# Reading a minibinder interface on an LRAT domain-containing protein

The starting design is a helical minibinder of 74 residues. It lays its first and third helices against an LRAT domain-containing protein from Gammaproteobacteria, mainly along a helical stretch near the start of the target chain.

Target sequence: MPYRAFLMPIYNTVESIIDGCRNRVAPEIGSVLYCDLAFGYMDHSGIYIGDNKIVHLNRHGKIQVTTPRGFINGGTAIHIYVSCRNGVSIGSYLSAERAISMVGASRRYHVLLNNCHQFSCGCLTGNFDNTDNYLWMLKKRSGEHLRANTWRYWDIDLF

Starting design: MKIVERIAEMVRDSAEALMDGEDVDLDEAIERVESALRELREEAKTSHDRYLLILISVASRYLSVLRFMRRQRQ

Computed backbone of the complex, before any changes:
Amino acid sequence: MPYRAFLMPIYNTVESIIDGCRNRVAPEIGSVLYCDLAFGYMDHSGIYIGDNKIVHLNRHGKIQVTTPRGFINGGTAIHIYVSCRNGVSIGSYLSAERAISMVGASRRYHVLLNNCHQFSCGCLTGNFDNTDNYLWMLKKRSGEHLRANTWRYWDIDLF
Amino acid sequence: MKIVERIAEMVRDSAEALMDGEDVDLDEAIERVESALRELREEAKTSHDRYLLILISVASRYLSVLRFMRRQRQ
């Protein structure tokens, strides 16, 4: 579809607005998390591992444990969105275990390829050499592997 | 905010229909988005809600895409 690249950021932004109008949640271990970096043109994701800690591939190409504030640092986000089934947060211990096992590893970070989603999807699927570079792919993999079908923002104070 | 959620849902459904390849009446879609923007801008006179401002921006961007698509069919 020749117009999908222009329409997808619009779709993603309005979906996030809708979700922000809905109920708030706390993540479960292995929940997929995302935030917006540029109002739907770029976004960031990671895996919740409990105790307000998130594993993500940062912009320096390092897989690290961070805080919610660290996760959104350098972007436009004011909220972090959590994978949910019917508005209730959902995660996977296996995804969290994979995420933790990768801490300290380095990967090439490419903003246009959005490699953070490759890492997050790798935790879901077990295949870190995937091409799942877009938020819609992350949401698709979350549906397939967590049975997630809704996204709700995390009820925390980020500022 | 009911106006923000309602209009965001309209834009989401409209964009999804286009991405799914449905036969969308672009003149009708443009008119709906233009009307929605007028409502949102009126609301923005008395509100500085961040989601309201973001929605105005993304709806304006969507309107530009719709107008471009209509020109390409001509």

On binder helix 1, A8, V11 and R12 cover a patch formed by the target's V14, I17 and I18. At one end of this patch, binder E5 and E9 form salt bridges with target R22. At the other, binder M19 rests among target R4, L7, M8 and Y11. Helix 3 runs from the target's I78 and H79, met by binder R50 and Y51, to its Y3, met by binder F68 and M69. Midway, binder R61 hydrogen-bonds to the target loop carrying F39 and Y41.

All structures and outcomes here come from prediction, with no measured affinity behind them. Each mutant is made from and compared with the reference, the best design so far.

## 1. R12K and E16Q

Problem: What happens when two charged residues on binder helix 1 become lysine and glutamine?

Solution: R12K with E16Q is computed to be neutral. Lysine lies against target Y11, V14 and I18 as arginine does, while glutamine keeps the contact with target Y11 and adds a hydrogen bond to it. The starting design remains the reference.

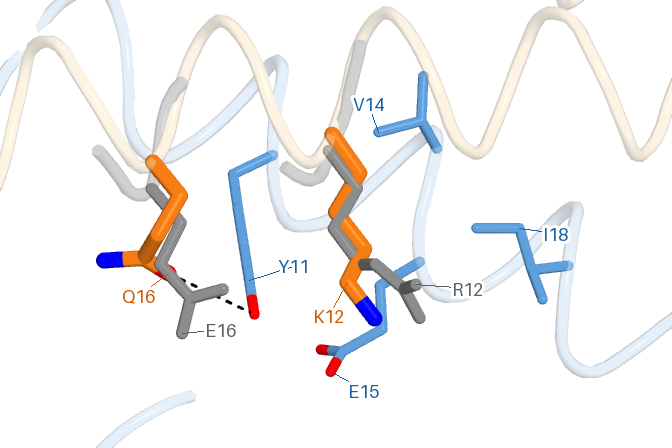
R12K and E16Q near target Y11, V14, E15 and I18, with old side chains gray, new ones orange and target residues blue. In every panel, a dashed line is a polar contact in that particular model; only those that persist from model to model count as bonds in the text.

## 2. A8W

Problem: How does the interface respond to tryptophan in place of the binder's small A8?

Solution: A8W is computed to be strongly unfavorable and is dropped. Alanine sits directly against target I17 and I18. The mutant cannot be placed reliably on the target, so its contacts are unknown, but the likely trouble is a large ring where only a small side chain fits.

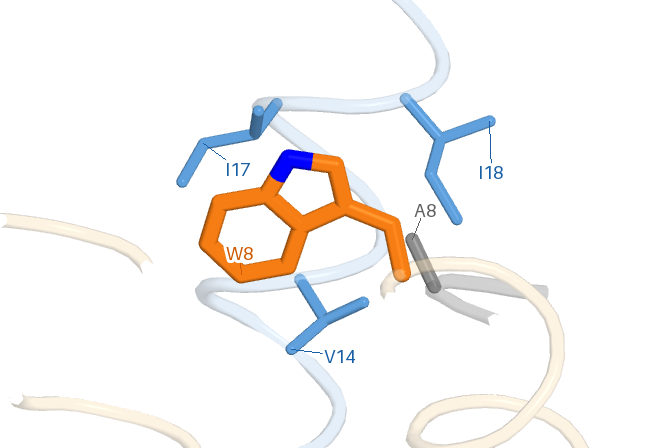
A8W with target V14, I17 and I18.

## 3. V65T

Problem: Threonine has valine's shape, with a hydroxyl replacing one methyl. Does that matter at binder position 65?

Solution: V65T is computed to be neutral and is not kept. Valine's packing against target F6 gives way to glancing contact with F6, L7 and I10. Binder R61 also loses its hydrogen bond to the target's F39 backbone and its packing against Y41, apparently at little cost.

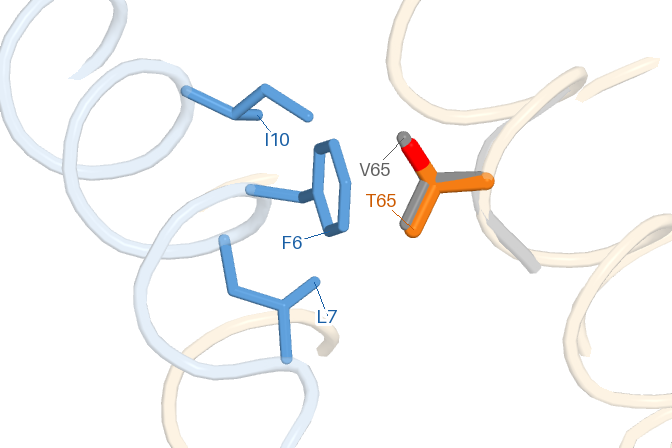
V65T beside target F6, L7 and I10.

## 4. R50P

Problem: What does proline do at binder position 50, early in helix 3?

Solution: The computed effect of R50P is negligible, so the reference stands. Proline keeps arginine's contact with target I78 but gives up its hydrogen bond to the backbone of target T76. That bond seems dispensable in this setting.

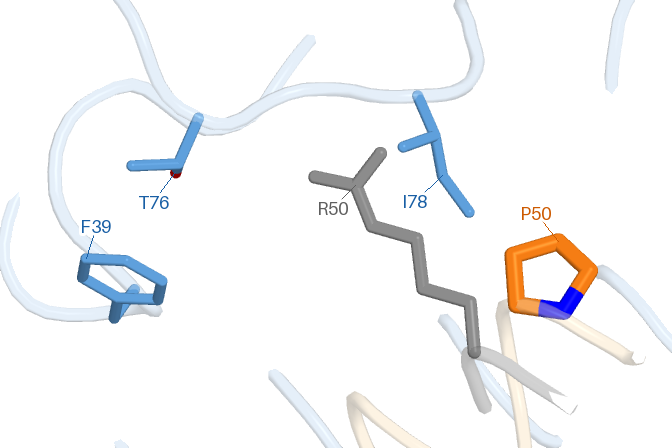
R50P with target F39, T76 and I78.

## 5. Y51L

Problem: What follows when the binder's aromatic Y51 becomes leucine?

Solution: Y51L is computed to be neutral, and tyrosine stays. Leucine still meets target I17, G20 and H79, but has no hydroxyl for the hydrogen bond to target Y81. Elsewhere, binder V4 picks up target C21, and the gain and loss may offset each other.

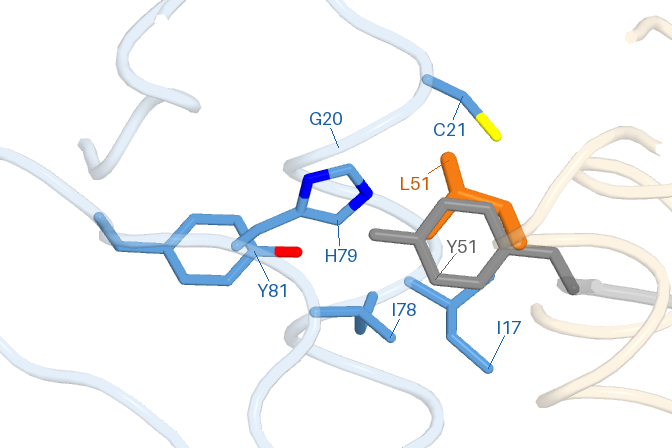
Y51L among target I17, G20, H79 and Y81.

## 6. L55T

Problem: How does a shorter, more polar side chain fare at binder position 55?

Solution: For L55T the computed result is essentially unchanged, and the edit is set aside. Leucine presses against target I17, which threonine only grazes. New contacts, from binder Y51 to target Y153 and binder V65 to target L7, may compensate.

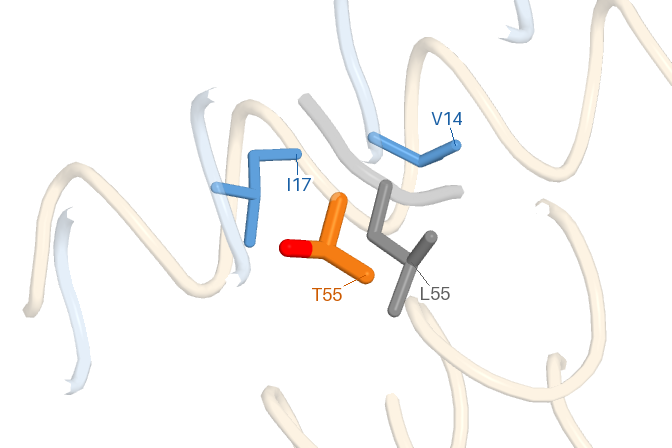
L55T near target V14 and I17.

## 7. R12K and R50P

Problem: What comes of combining these edits, one on each contacting helix?

Solution: Together, R12K and R50P are computed to be neutral. Binder K12 retains target Y11, V14 and I18, and binder P50 retains target I78 without the bond to the T76 backbone. Neither finds a new partner, and the reference is unchanged.

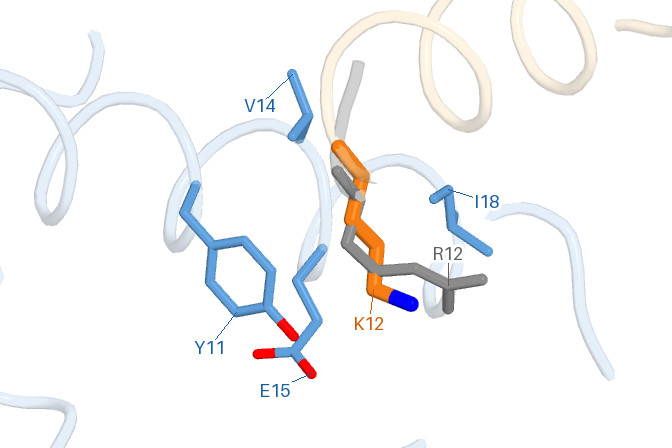
R12K with target Y11, V14, E15 and I18.

## 8. E9I

Problem: What if the binder's acidic E9 becomes a hydrophobic isoleucine?

Solution: E9I is computed to make little difference and is not adopted. Contact with target I18 survives, while the salt bridge to target R22 disappears, perhaps tolerably because binder E5 also pairs with it. Farther away, binder V65 gains target L7, and binder R61 loses its hydrogen bond to target Y41.

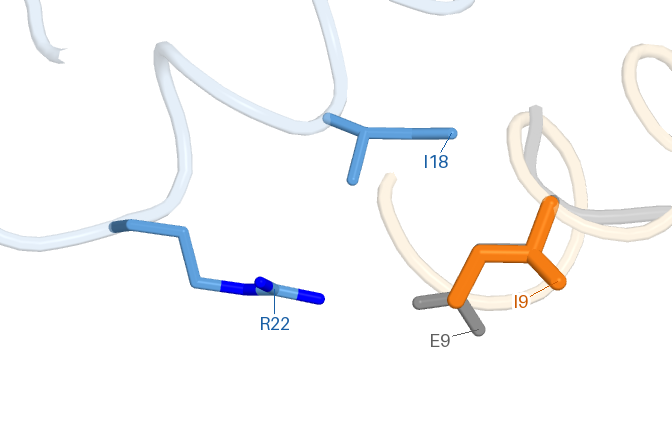
E9I beside target I18 and R22.

## 9. R12K and I54R

Problem: What happens when lysine at binder position 12 is paired with arginine at 54?

Solution: R12K with I54R is computed to be strongly favorable, and this mutant becomes the reference. Binder I54 only brushes target T13 and I17. The longer arginine packs against both and against target I78, forms a salt bridge with target D36, and hydrogen-bonds to the target's T76 backbone. Binder K12 keeps its position's packing and adds a salt bridge to target E15, while binder A8 loses target I17.

Arginine plausibly suits this spot because its hydrocarbon stem can cross a nonpolar surface and deliver a charge to the acid beyond. Earlier mutants containing R12K are neutral, but I54R is never tested alone and both residues gain contacts here, so the credit belongs to the pair.

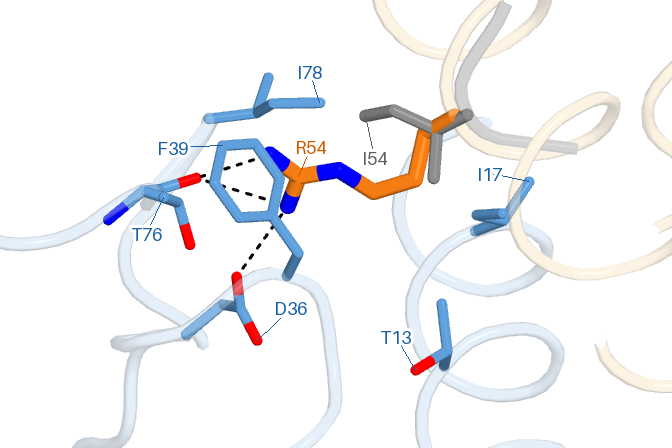
I54R among target T13, I17, D36, T76 and I78.

## 10. E5D and Q72Y

Problem: How does the new reference take a shorter acid on helix 1 and an aromatic ring late in helix 3?

Solution: The combination of E5D and Q72Y is computed to be strongly unfavorable and is discarded. Binder D5 keeps the salt bridge to target R22 but leaves C21, while position 72 only skims target Y3 before and after. Binder K12 loses target V14, and binder R50 and Y51 lose target I78, although Y51 gains target C21 and a hydrogen bond to the G20 backbone. This mutant alone cannot separate the edits.

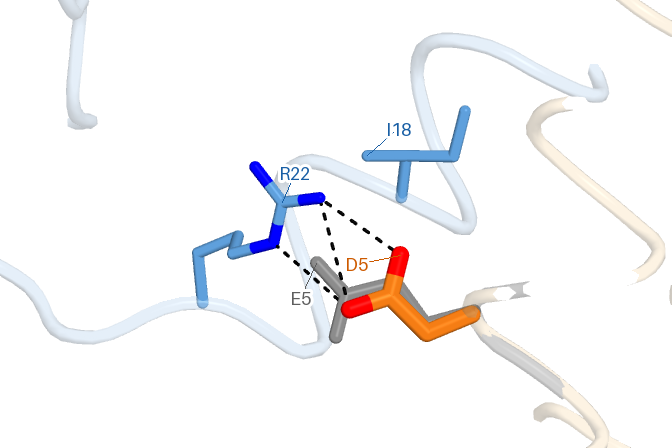
E5D near target I18 and R22, with the old binder laid onto the new pose.

## 11. R61I

Problem: What is the effect of exchanging the binder's R61 for a compact nonpolar residue?

Solution: R61I is computed to be strongly unfavorable, so arginine stays. Arginine hydrogen-bonds to the target's F39 backbone and to Y41, and also leans on Y41, whereas isoleucine reaches only target I10. Binder R50 and Y51 lose target I78 too, and Y51 loses target H79. A local hydrophobic contact seems a poor substitute for a long polar link to the loop.

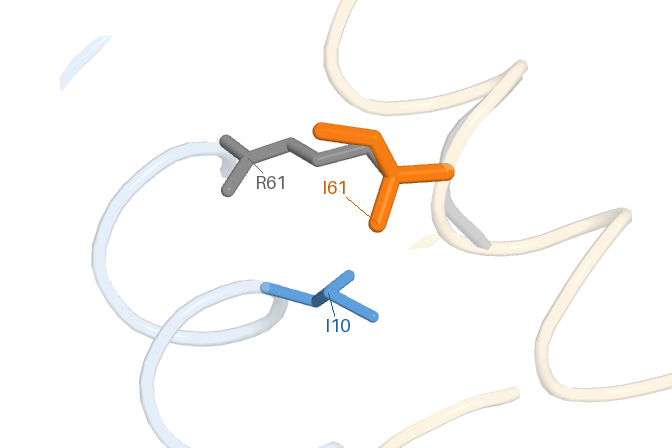
R61I beside target I10, with the old binder laid onto the new pose.

## 12. E5D

Problem: What does shortening the binder's E5 do on its own?

Solution: Alone, E5D is computed to be strongly unfavorable and is rejected. The salt bridge to target R22 again persists while packing against C21 goes. Binder Y51 gains target C21, but binder K12 loses target V14, and binder R50 and Y51 lose target I78.

This edit is therefore enough to produce a setback like that of mutant 10. Aspartate is one methylene shorter than glutamate, and reaching the same partner may pull the binder out of position.

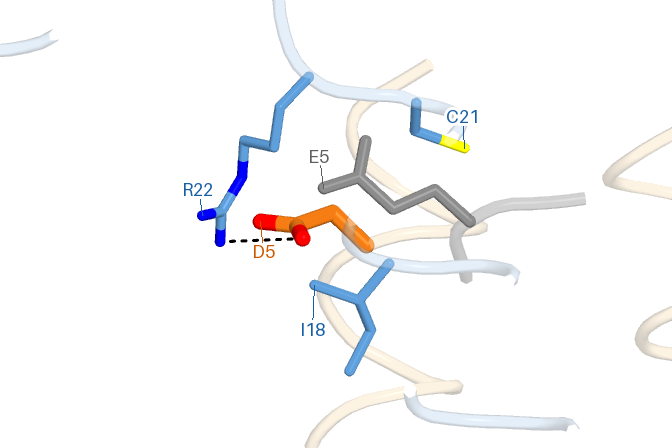
E5D with target I18, C21 and R22.

## 13. M19Q

Problem: Glutamine is about as long as methionine, but polar. How does it fare at binder position 19?

Solution: M19Q is computed to be strongly unfavorable, and the reference holds. Methionine nestles among target R4, L7, M8 and Y11. Glutamine keeps the backbone hydrogen bond to R4 but packs only against L7, suggesting that this site needs a nonpolar side chain. The distant changes around target V14, C21 and I78 match those of mutant 12, so the whole binder may shift.

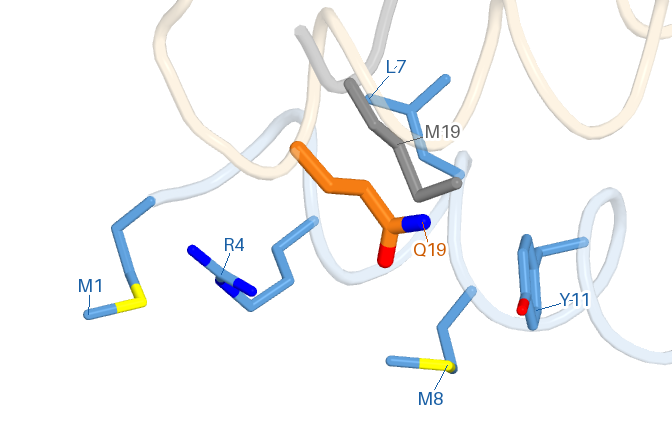
M19Q among target R4, L7, M8 and Y11.

## 14. M1N

Problem: Does the identity of the binder's first residue, in a loop, make a difference?

Solution: M1N is computed to be unfavorable, so methionine is retained. Neither residue holds a consistent contact with the target, and the contacts do not explain the result.

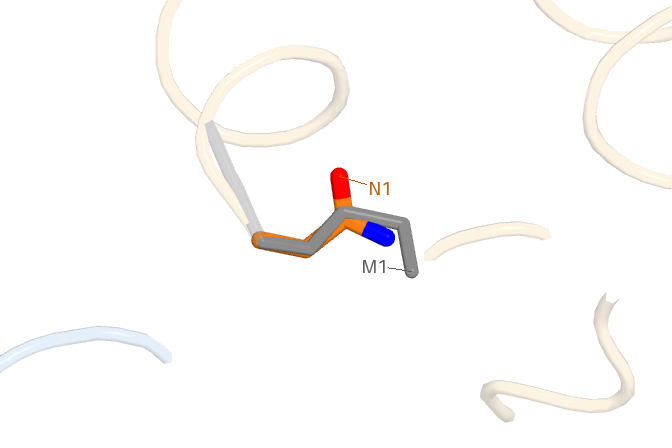
M1N with the old binder laid onto the new pose and no target residue near enough to draw.

## 15. V58T

Problem: What does a hydroxyl do at binder position 58, in the middle of helix 3?

Solution: V58T is computed to be favorable and enters the reference. Valine contacts target I10, T13 and V14, while threonine keeps only I10 and T13. The gains lie elsewhere: binder M1 meets target C21, binder K12 packs against target E15, and binder R50 reaches target F159. A subtle reseating of the binder may be the reason, since the local contacts offer none.

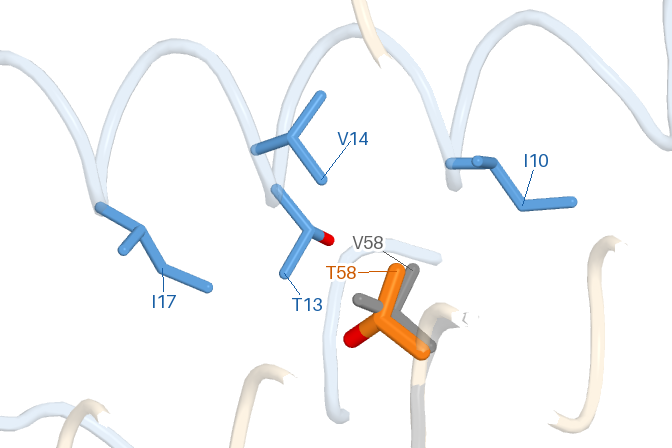
V58T with target I10, T13, V14 and I17.

## 16. Y51L

Problem: How does leucine at position 51 fare now that the binder carries K12, R54 and T58?

Solution: This time Y51L is computed to be favorable, and it is carried forward. Leucine keeps target I17, G20 and I78, giving up tyrosine's packing against H79 and its hydrogen bonds to H79 and Y81. Binder V4 gains target C21, but it also does so in the neutral mutant 5, so that contact alone cannot explain the difference. The value of leucine appears to depend on the surrounding binder sequence.

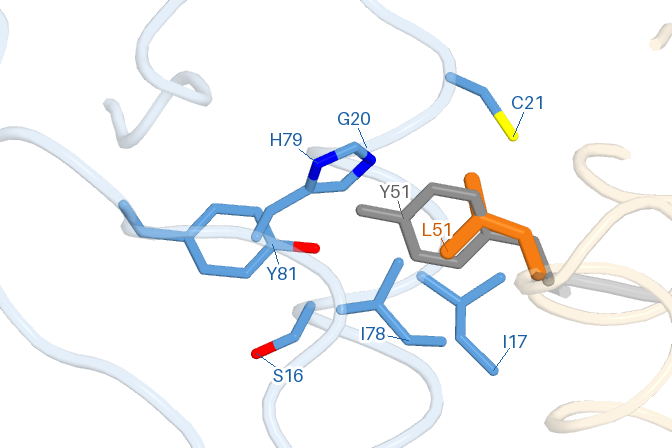
Y51L among target I17, G20, C21, I78, H79 and Y81.

## 17. E16M

Problem: What if the binder's E16 trades its charge for a flexible hydrophobic chain?

Solution: E16M is computed to be neutral and is not kept. Methionine rests against target Y11 just as glutamate does, which suggests that this contact does not depend on charge.

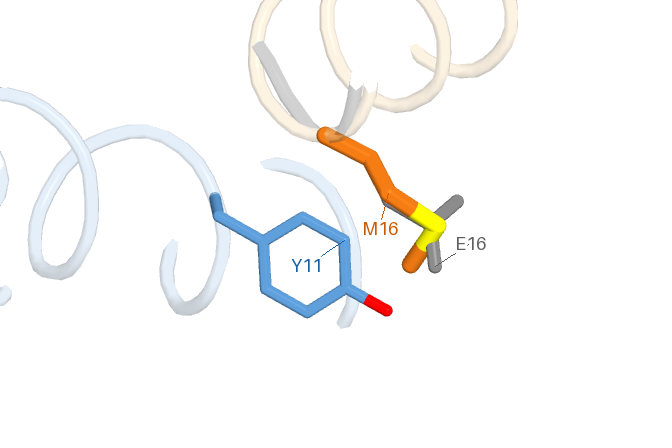
E16M beside target Y11.

## 18. E16Q

Problem: And what does an amide do at the same position?

Solution: No appreciable change is computed for E16Q, so glutamate stays. Glutamine keeps the packing against target Y11 and adds a hydrogen bond, as in mutant 1. Such a bond may merely replace one with water, bringing no net benefit.

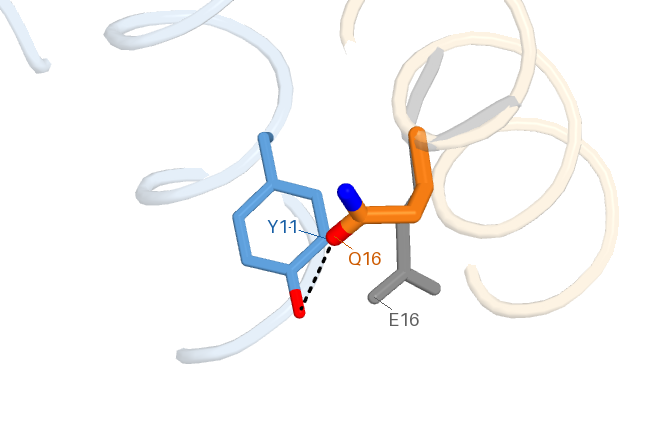
E16Q beside target Y11.

## 19. R50P

Problem: What does proline at binder position 50 do in the current reference?

Solution: Here R50P is computed to be unfavorable, and arginine remains. Arginine now lies against target I78 and F159, while proline reaches only I78. The starting design has no F159 contact to lose, which may be why mutants 4 and 7 tolerate the same edit.

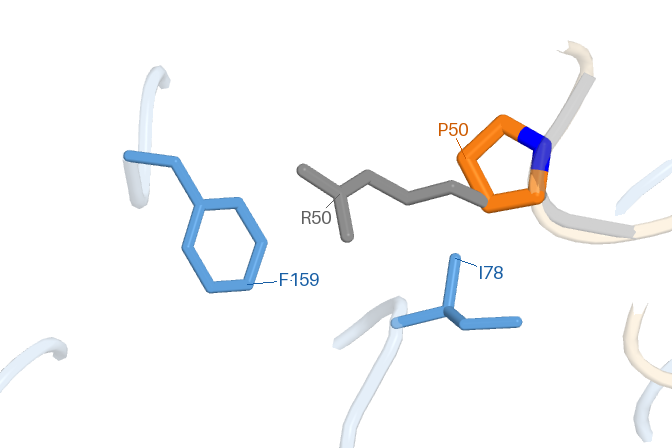
R50P with target I78 and F159.

## What this target wants from a binder

The best design is mutant 16, carrying R12K, Y51L, I54R and V58T. Relative to the start it is computed to be strongly favorable, and its interface is predicted with confidence.

Final design: MKIVERIAEMVKDSAEALMDGEDVDLDEAIERVESALRELREEAKTSHDRLLLRLISTASRYLSVLRFMRRQRQ

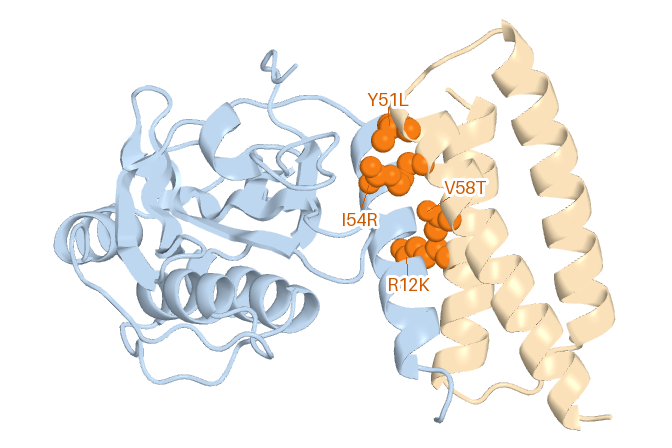
The final complex, with the target pale blue, the binder pale orange and the side chains that differ from the start as orange spheres.

On binder helix 1, the predictions favor a close fit to the target's helical stretch: glutamate at 5 to reach target C21 and R22, a small residue at 8 against target I17 and I18, and methionine at 19 among target L7, M8 and Y11. Binder positions 9 and 16 tolerate the replacements tried.

On helix 3, they favor long arginines reaching beyond that stretch: binder R50 to target I78 and F159, binder R61 to target F39 and Y41, and binder R54, introduced together with K12, to target D36. In that setting, threonine is preferred at 58 and leucine at 51.

The predictions argue against a bulky ring at binder position 8, a shorter acid at 5, a polar amide at 19 or 1, isoleucine at 61, and proline at 50 once arginine there reaches target F159. Because Y51L and R50P both change outcome as the binder changes, a neutral edit is worth testing again in a new reference.